# A nanobody against a putative pterin-4-alpha-carbinolamine dehydratase

The target, a putative bacterial pterin-4-alpha-carbinolamine dehydratase: MDKLSKPAILENLDLLEKGWTYSDEFIQKEFIFKDFVQAFSFMTAIASEAEKMNHHPNWENVYNKVNIALNTHDVGGVSLKDFELATHIDLIAKNYTN

The starting nanobody: EVQLVESGGGLVQAGGSLRLSCAASGRIDGRWVMGWFRQAPGKERTFVARITLRRGTTYYADSVKGRFTISRDNAKNTVYLQMNSLKPEDTAIYYCAARKIEVDPDYWAYWGQGTQVTVSS

Modelled complex:
Amino acid sequence: MDKLSKPAILENLDLLEKGWTYSDEFIQKEFIFKDFVQAFSFMTAIASEAEKMNHHPNWENVYNKVNIALNTHDVGGVSLKDFELATHIDLIAKNYTN
Amino acid sequence: EVQLVESGGGLVQAGGSLRLSCAASGRIDGRWVMGWFRQAPGKERTFVARITLRRGTTYYADSVKGRFTISRDNAKNTVYLQMNSLKPEDTAIYYCAARKIEVDPDYWAYWGQGTQVTVSS
């Protein structure tokens, strides 16, 4: 598992849905839902995928907003594993409407 | 397999412009990056510019920012390098290259034959 350079990270962001950004050794995206129940359901679905991958987000939730930040502690930065999880997160998000 | 064919090189006076083209054939899609490198006589090949094929995100070497523009035409599987305000130090063989985004960005799997650009003072 290799830490990605900034140029490689910026290229891989091209493969994700819009809204993902890179700063401070994390890729991040804010998701906004109809209400708290949908936001929590979204997080619960991600938790299942994160557990399967043994790769977990650094995230926070305030009411209907979920901010998700991903990196890979073992390499001290962003790896392709973060992009794999981000892809799953984007797919899960498509099941929700605002 | 991917094949790359450059065209558009030539002799131009300093301050002039040229447009290079690189036509790609084979299996290339939106998960790929195409780019340009150059090699001046007696020097190592160096990065010039690259573009992602899905969204067209561009990246430039500092030495060419503001003067060179990379663009793409996905319908033709072709990328272009518009070179403006050319300087004698831009004289080099220009190579088109391609790779997938998900590989090491320093490893470019496919290369064209090169096209000579000569900028006279």

The site on the target comprises helical residues P7, A8, L10, E11, N12, D14, L15 and L80, and loop residues D2, L4, L16, E17 and K18. It mixes nonpolar side chains with acidic ones. Numbering runs sequentially along each chain, not by an antibody scheme.

All structures and binding changes here are computed, not measured. Every swap is in the nanobody, and each mutant is compared with the baseline, the best design up to that point.

## R50K/I101M

R50 in CDR2 packs against the target's E11 and forms a salt bridge with it. I101 in CDR3 rests on target residues E11, N12 and L15. The predicted effect of R50K/I101M is a reduction in binding. The mutant has no reliable pose. Retaining charge and nonpolar character seems insufficient, though either swap could be responsible.

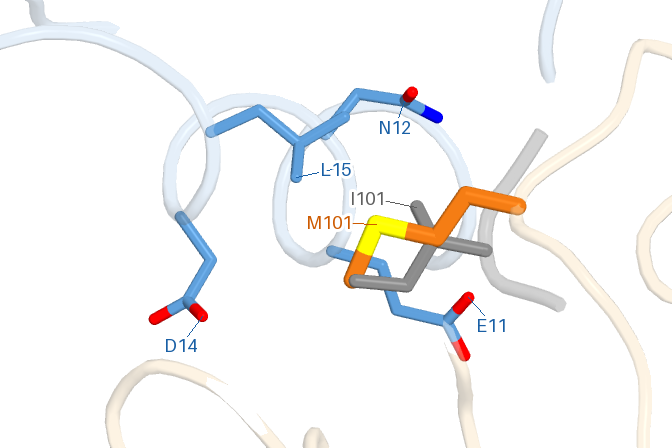
I101M beside target residues E11, N12, D14 and L15, with the old side chain gray, the new one orange and the target's residues blue. The close-ups each come from a single predicted structure, whose polar contacts are dashed; the text follows the consensus of the predictions, so the two can differ.

## R54Y/E102Y

R54 in CDR2 hydrogen-bonds to the target backbone at D14 and L15, while E102 in CDR3 only grazes the target's N12, L15 and L80. R54Y/E102Y greatly weakens predicted binding. No dependable arrangement emerges. Tyrosine may be unable to reproduce arginine's backbone bonds, but the two swaps cannot be separated.

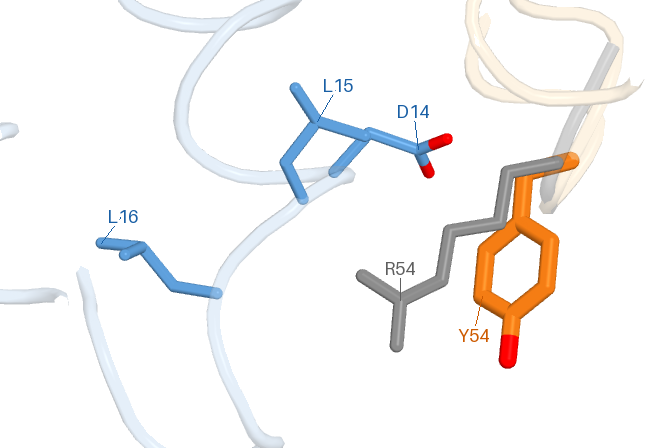
R54Y with target residues D14, L15 and L16.

## T52S

T52 in CDR2 both hydrogen-bonds to the target's D14 and packs against it. Were the binder to take on T52S, the expected result would be a large loss of binding. The model cannot place the mutant with confidence. Serine keeps the hydroxyl, so threonine's methyl group probably matters, for packing or for orienting that hydroxyl.

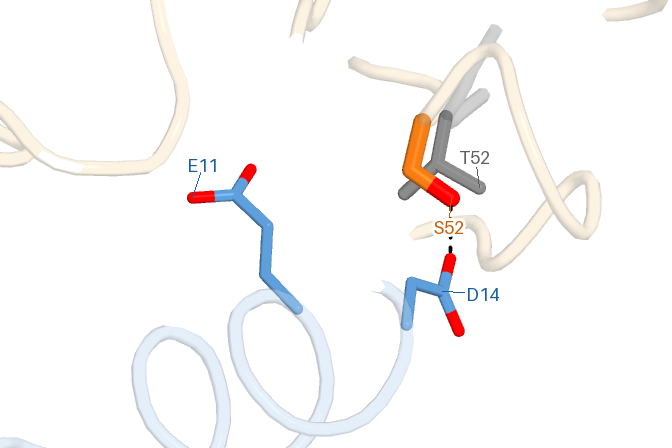
T52S with target residues E11 and D14.

## T52R

Here arginine replaces the same threonine facing the target's D14. This mutant is predicted to bind far less strongly than the baseline. Its pose is uncertain. Although arginine can pair with aspartate, it is probably too long for a position that seems to need threonine's compact shape.

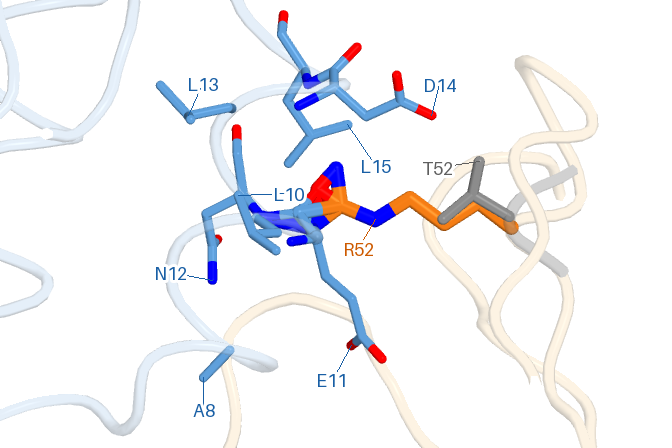
T52R with nearby target residues, including E11, D14 and L15.

## G30L/Y59W

G30 in CDR1 brushes the target's L15. Y59 in CDR2 lies against the target's L10 and E11 and hydrogen-bonds to the E11 backbone. G30L/Y59W shifts predicted binding favorably and becomes the baseline.

L30 still only brushes L15. W59 keeps the packing without the hydrogen bond, and the binder's R54 gains contact with the target's D14. The broader indole ring may cover this helix better, but neither swap is tested alone.

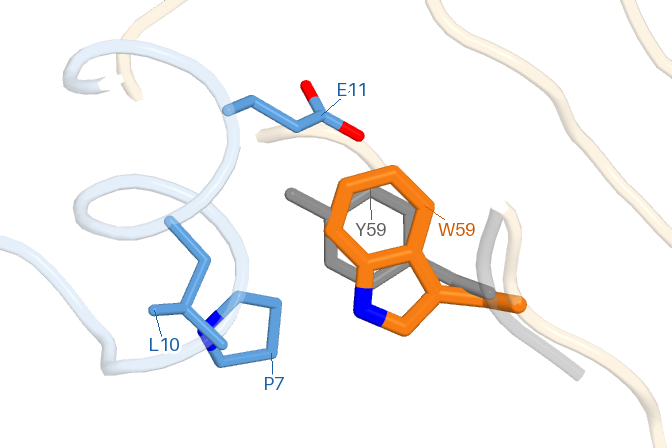
Y59W with target residues P7, L10 and E11.

## V103G

V103 in CDR3 nestles against the target's L4 and L80. The V103G mutant is expected to bind less well. Glycine makes no lasting contact, although the binder's E102 now leans on the target's L15. Uncovering the leucines, and perhaps loosening the loop, is the likely cost.

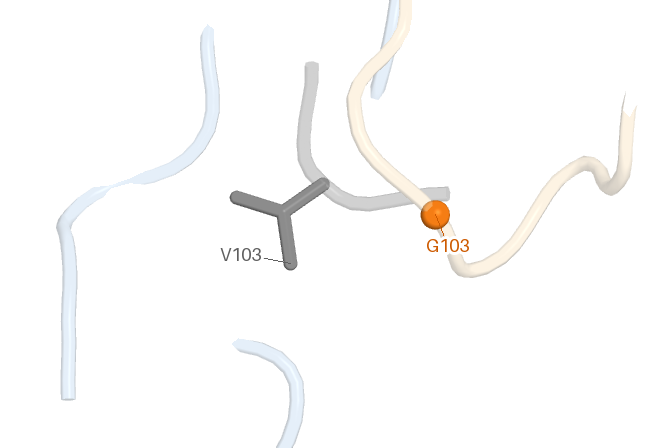
V103G, with the old binder laid onto the new pose and no target residue near enough to draw.

## G56Q/V103L

G56 in CDR2 lies at the edge of the target's D14, and V103 covers the target's L4 and L80. The computed effect of G56Q/V103L is weaker binding. Q56 remains marginal and L103 reaches both leucines, but the binder's R54 loses its packing on the target's L15. A small displacement of the loops could explain this, with either swap as its source.

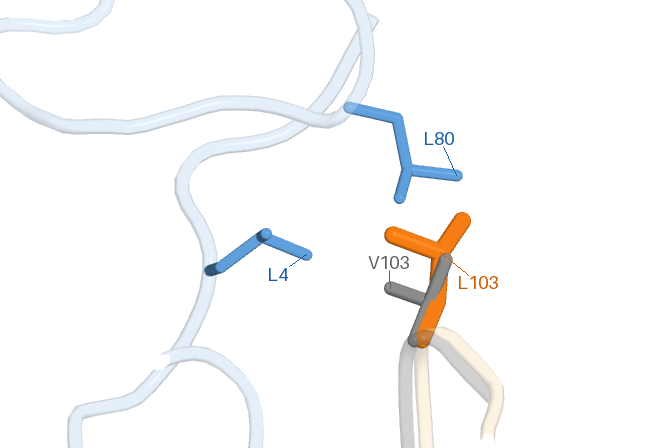
V103L with target residues L4 and L80.

## R31E/V103P

R31 in CDR1 rests on the target's L15, and V103 on its L4 and L80. R31E/V103P weakens predicted binding. Both new residues keep these contacts. In CDR2, R55 gains a hydrogen bond to the target backbone at E17, while R54 loses one at L16. Added negative charge near an acidic site, or proline's constraint on CDR3, may be to blame.

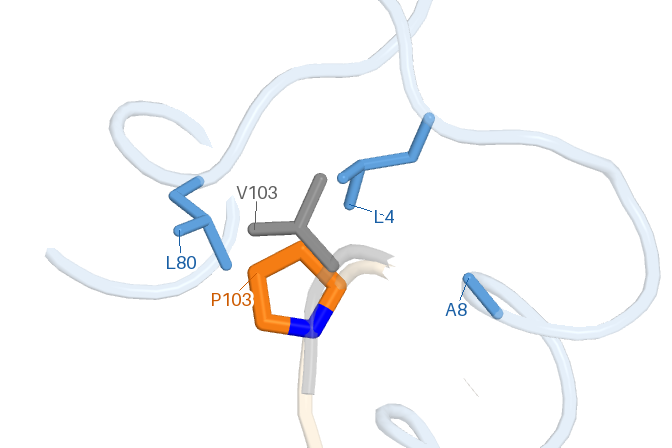
V103P with target residues L4, A8 and L80.

## I101K/P105A

I101 sits on the target's E11, N12 and L15, and P105, also in CDR3, touches the target's A8. With I101K/P105A, the model predicts a steep loss of binding. It finds no convincing pose. Lysine puts a charge into a packing position and alanine offers less surface than proline, so both may contribute.

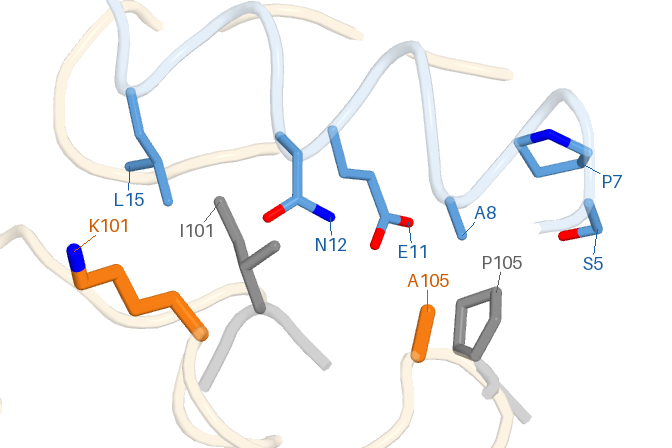
I101K/P105A with nearby target residues, including A8, E11, N12 and L15.

## E102F

In this baseline, E102 makes only glancing contact with the target's A8 and N12. The E102F mutant is predicted to bind much less strongly. Its placement is unresolved, and the sparse original contacts do not explain the loss. As with the earlier tyrosine, an aromatic ring here might disturb CDR3.

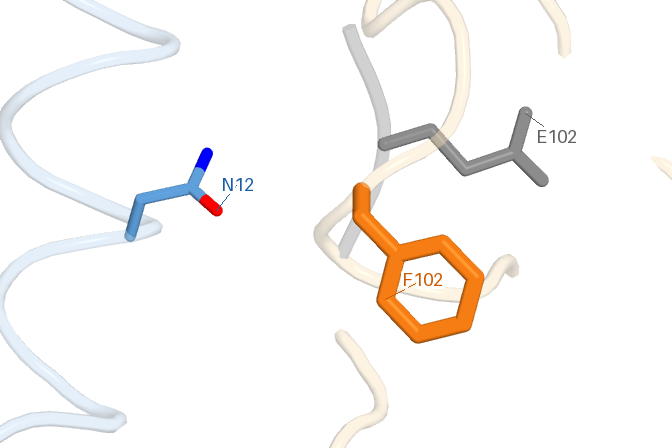
E102F with target residue N12.

## T52S/I101F

T52 bonds to and packs against the target's D14, while I101 covers its E11, N12 and L15. T52S/I101F shifts predicted binding sharply downward. No trustworthy pose results. T52S alone was already very costly in the starting design, so this says little about phenylalanine except that it offers no rescue.

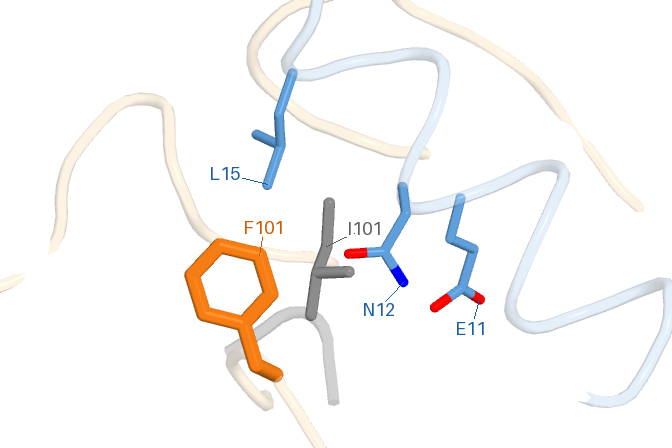
I101F, laid onto the earlier design's pose, with target residues E11, N12 and L15.

## R55E

R55 hydrogen-bonds through its own backbone to the target's D14, and also bonds to the target backbone at D14 and L16. It packs on the target's D14 and K18, close to the lysine's positive charge. The R55E mutant is expected to bind far worse.

The model settles on no clear pose. Glutamate might suit K18, but its side chain cannot donate hydrogen bonds to backbone carbonyls and may be repelled by D14 and E17.

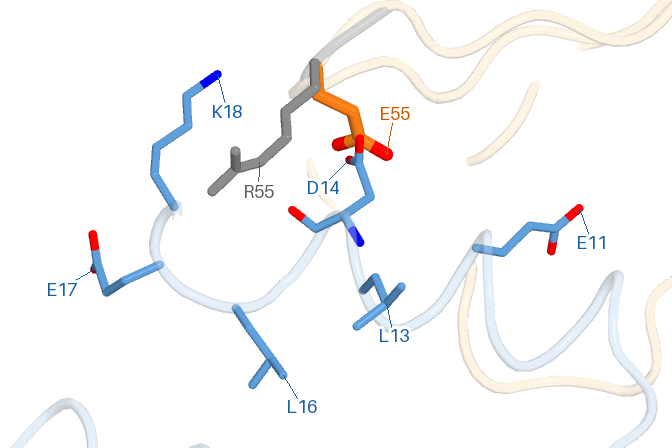
R55E, laid onto the earlier design's pose, with target residues including D14, L16, E17 and K18.

## P105V

P105 contacts the target's A8. The predicted effect of P105V is an improvement, and the swap joins G30L/Y59W in the baseline. V105 packs against both P7 and A8 of the target, and the backbone of the binder's E102 gains a hydrogen bond to the target's N12. Valine probably fits this small nonpolar patch better, and removing the proline ring may let CDR3 settle closer.

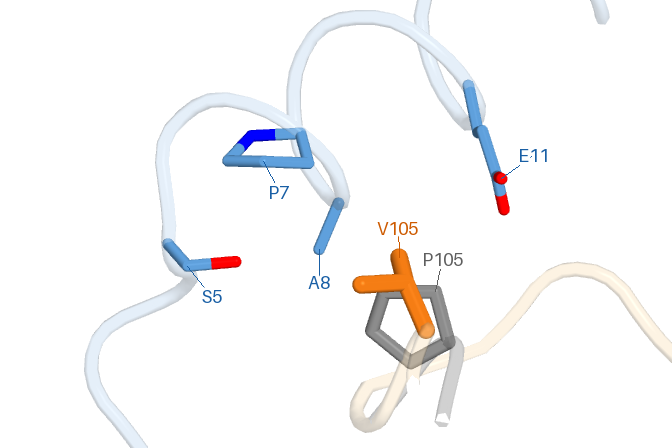
P105V with target residues S5, P7, A8 and E11.

## G56A

G56 scarcely reaches the target's D14. G56A leaves predicted binding about the same and is not carried forward. Alanine is equally peripheral, which suggests room for a methyl group but little for it to contact.

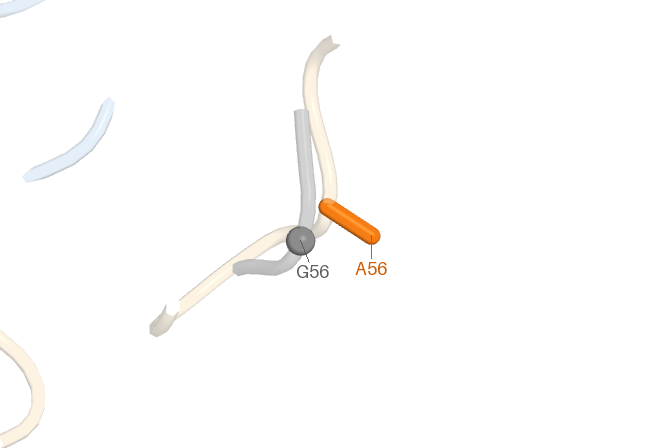
G56A, with no target residue near enough to draw.

## R54E

R54 now hydrogen-bonds to the target backbone at D14, L15 and L16, packs on L15 and forms a salt bridge with E17. Adopting R54E would bring a large predicted loss of binding. E54 retains only a faint contact with D14. Like tyrosine, glutamate lacks the guanidinium group that can bridge the carbonyls at the end of this helix, and it probably repels E17 too.

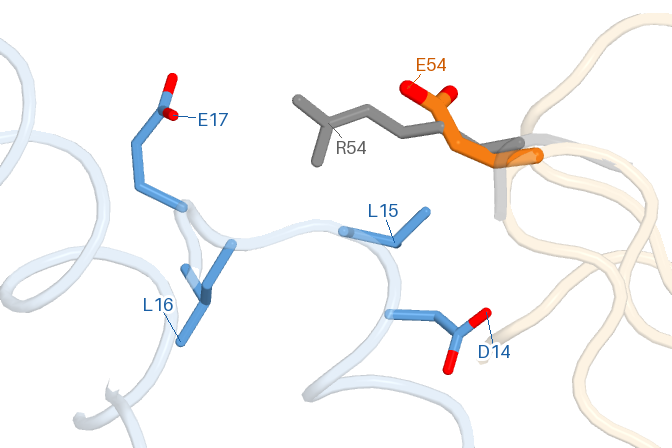
R54E with target residues D14, L15, L16 and E17.

## T52N/I101M

T52 holds the target's D14, and I101 lies over its E11, N12 and L15. The T52N/I101M mutant is computed to bind far less strongly than the baseline. Its pose is unreliable. Asparagine can hydrogen-bond but, like serine and arginine, lacks threonine's shape. Methionine's share of the loss is unknown.

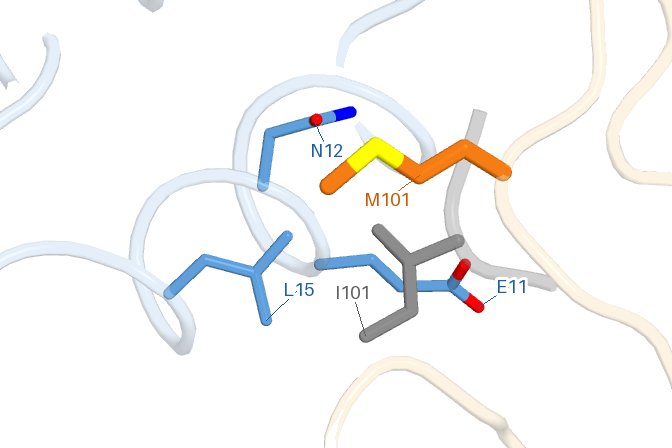
I101M, laid onto the earlier design's pose, with target residues E11, N12 and L15.

## I101H

This time I101 changes alone, at its contact with the target's E11, N12 and L15. I101H moves predicted binding strongly in the unfavorable direction. No firm pose is found. Together with the methionine, lysine and phenylalanine mutants, this suggests a need for isoleucine's branched, nonpolar shape, though only histidine is tested in isolation.

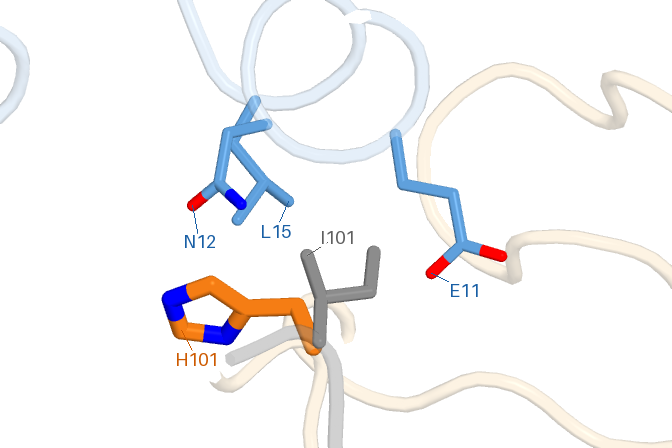
I101H with target residues E11, N12 and L15.

## R50H/W59Y

R50 forms a salt bridge with the target's E11, and W59 covers its L10 and E11. The R50H/W59Y mutant is expected to bind much worse. H50 hardly reaches E11, and Y59 has no persistent contact. Since tyrosine packed here in the starting design, the short, mostly neutral histidine may be unsettling both positions, although its effect is not isolated.

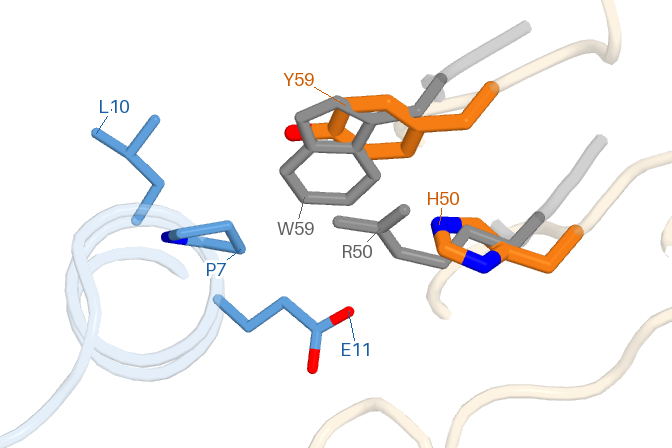
R50H/W59Y with target residues P7, L10 and E11.

## V33R

V33 in CDR1 just skims the target's E11. The predicted effect of V33R is a large reduction in binding. R33 packs on E11 and forms a salt bridge with it, but R99 in the binder's CDR3 loses its own bridge to that glutamate. The new arginine appears to displace an existing partner and crowd positive charge into one place.

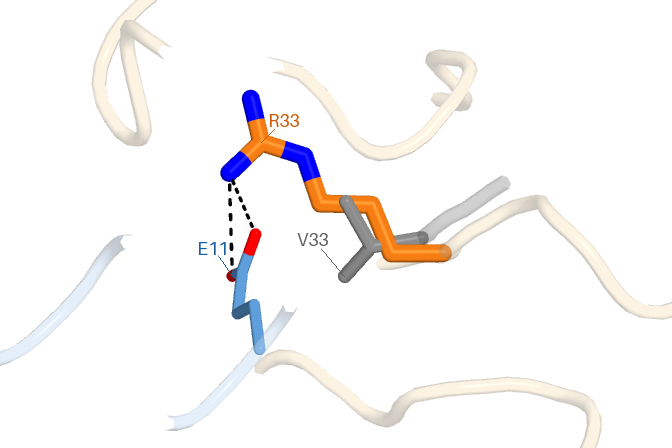
V33R with target residue E11.

## The resulting design

The best design carries G30L/Y59W/P105V: EVQLVESGGGLVQAGGSLRLSCAASGRIDLRWVMGWFRQAPGKERTFVARITLRRGTTWYADSVKGRFTISRDNAKNTVYLQMNSLKPEDTAIYYCAARKIEVDVDYWAYWGQGTQVTVSS

It is predicted to bind far better than the starting nanobody, with moderate confidence in the modelled interface.

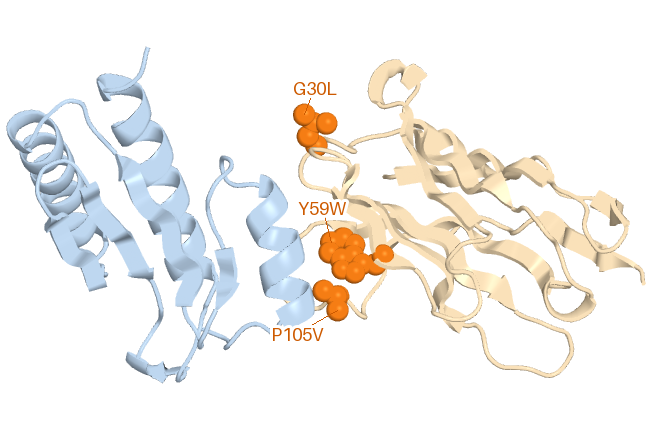
The whole final complex, with the target pale blue, the binder pale orange and the side chains that differ from the start as orange spheres.

## What this target wants

The predictions favor a polar core built around the target's E11 and D14. Binder arginines 50 and 99 pair with E11, while threonines 52 and 57 hydrogen-bond to D14. Arginines 54 and 55 engage the target backbone from D14 to L16, and R54 also pairs with the target's E17. The roles of T57 and R99 rest on modelled contacts, since neither is swapped.

Around this core, the predictions favor well-fitted nonpolar side chains: I101 over the target's E11, N12 and L15, V103 on its L4 and L80, and V105 on its P7 and A8. W59 covers the target's L10 and E11, though it shares its credit with L30, and R31 rests on the target's L15.

They disfavor acids at binder positions 54 and 55, every tested replacement of T52, histidine at 101, phenylalanine at 102, glycine at 103 and an extra arginine at 33. Here a similar side chain can be a poor substitute, and a new salt bridge can cost an existing one.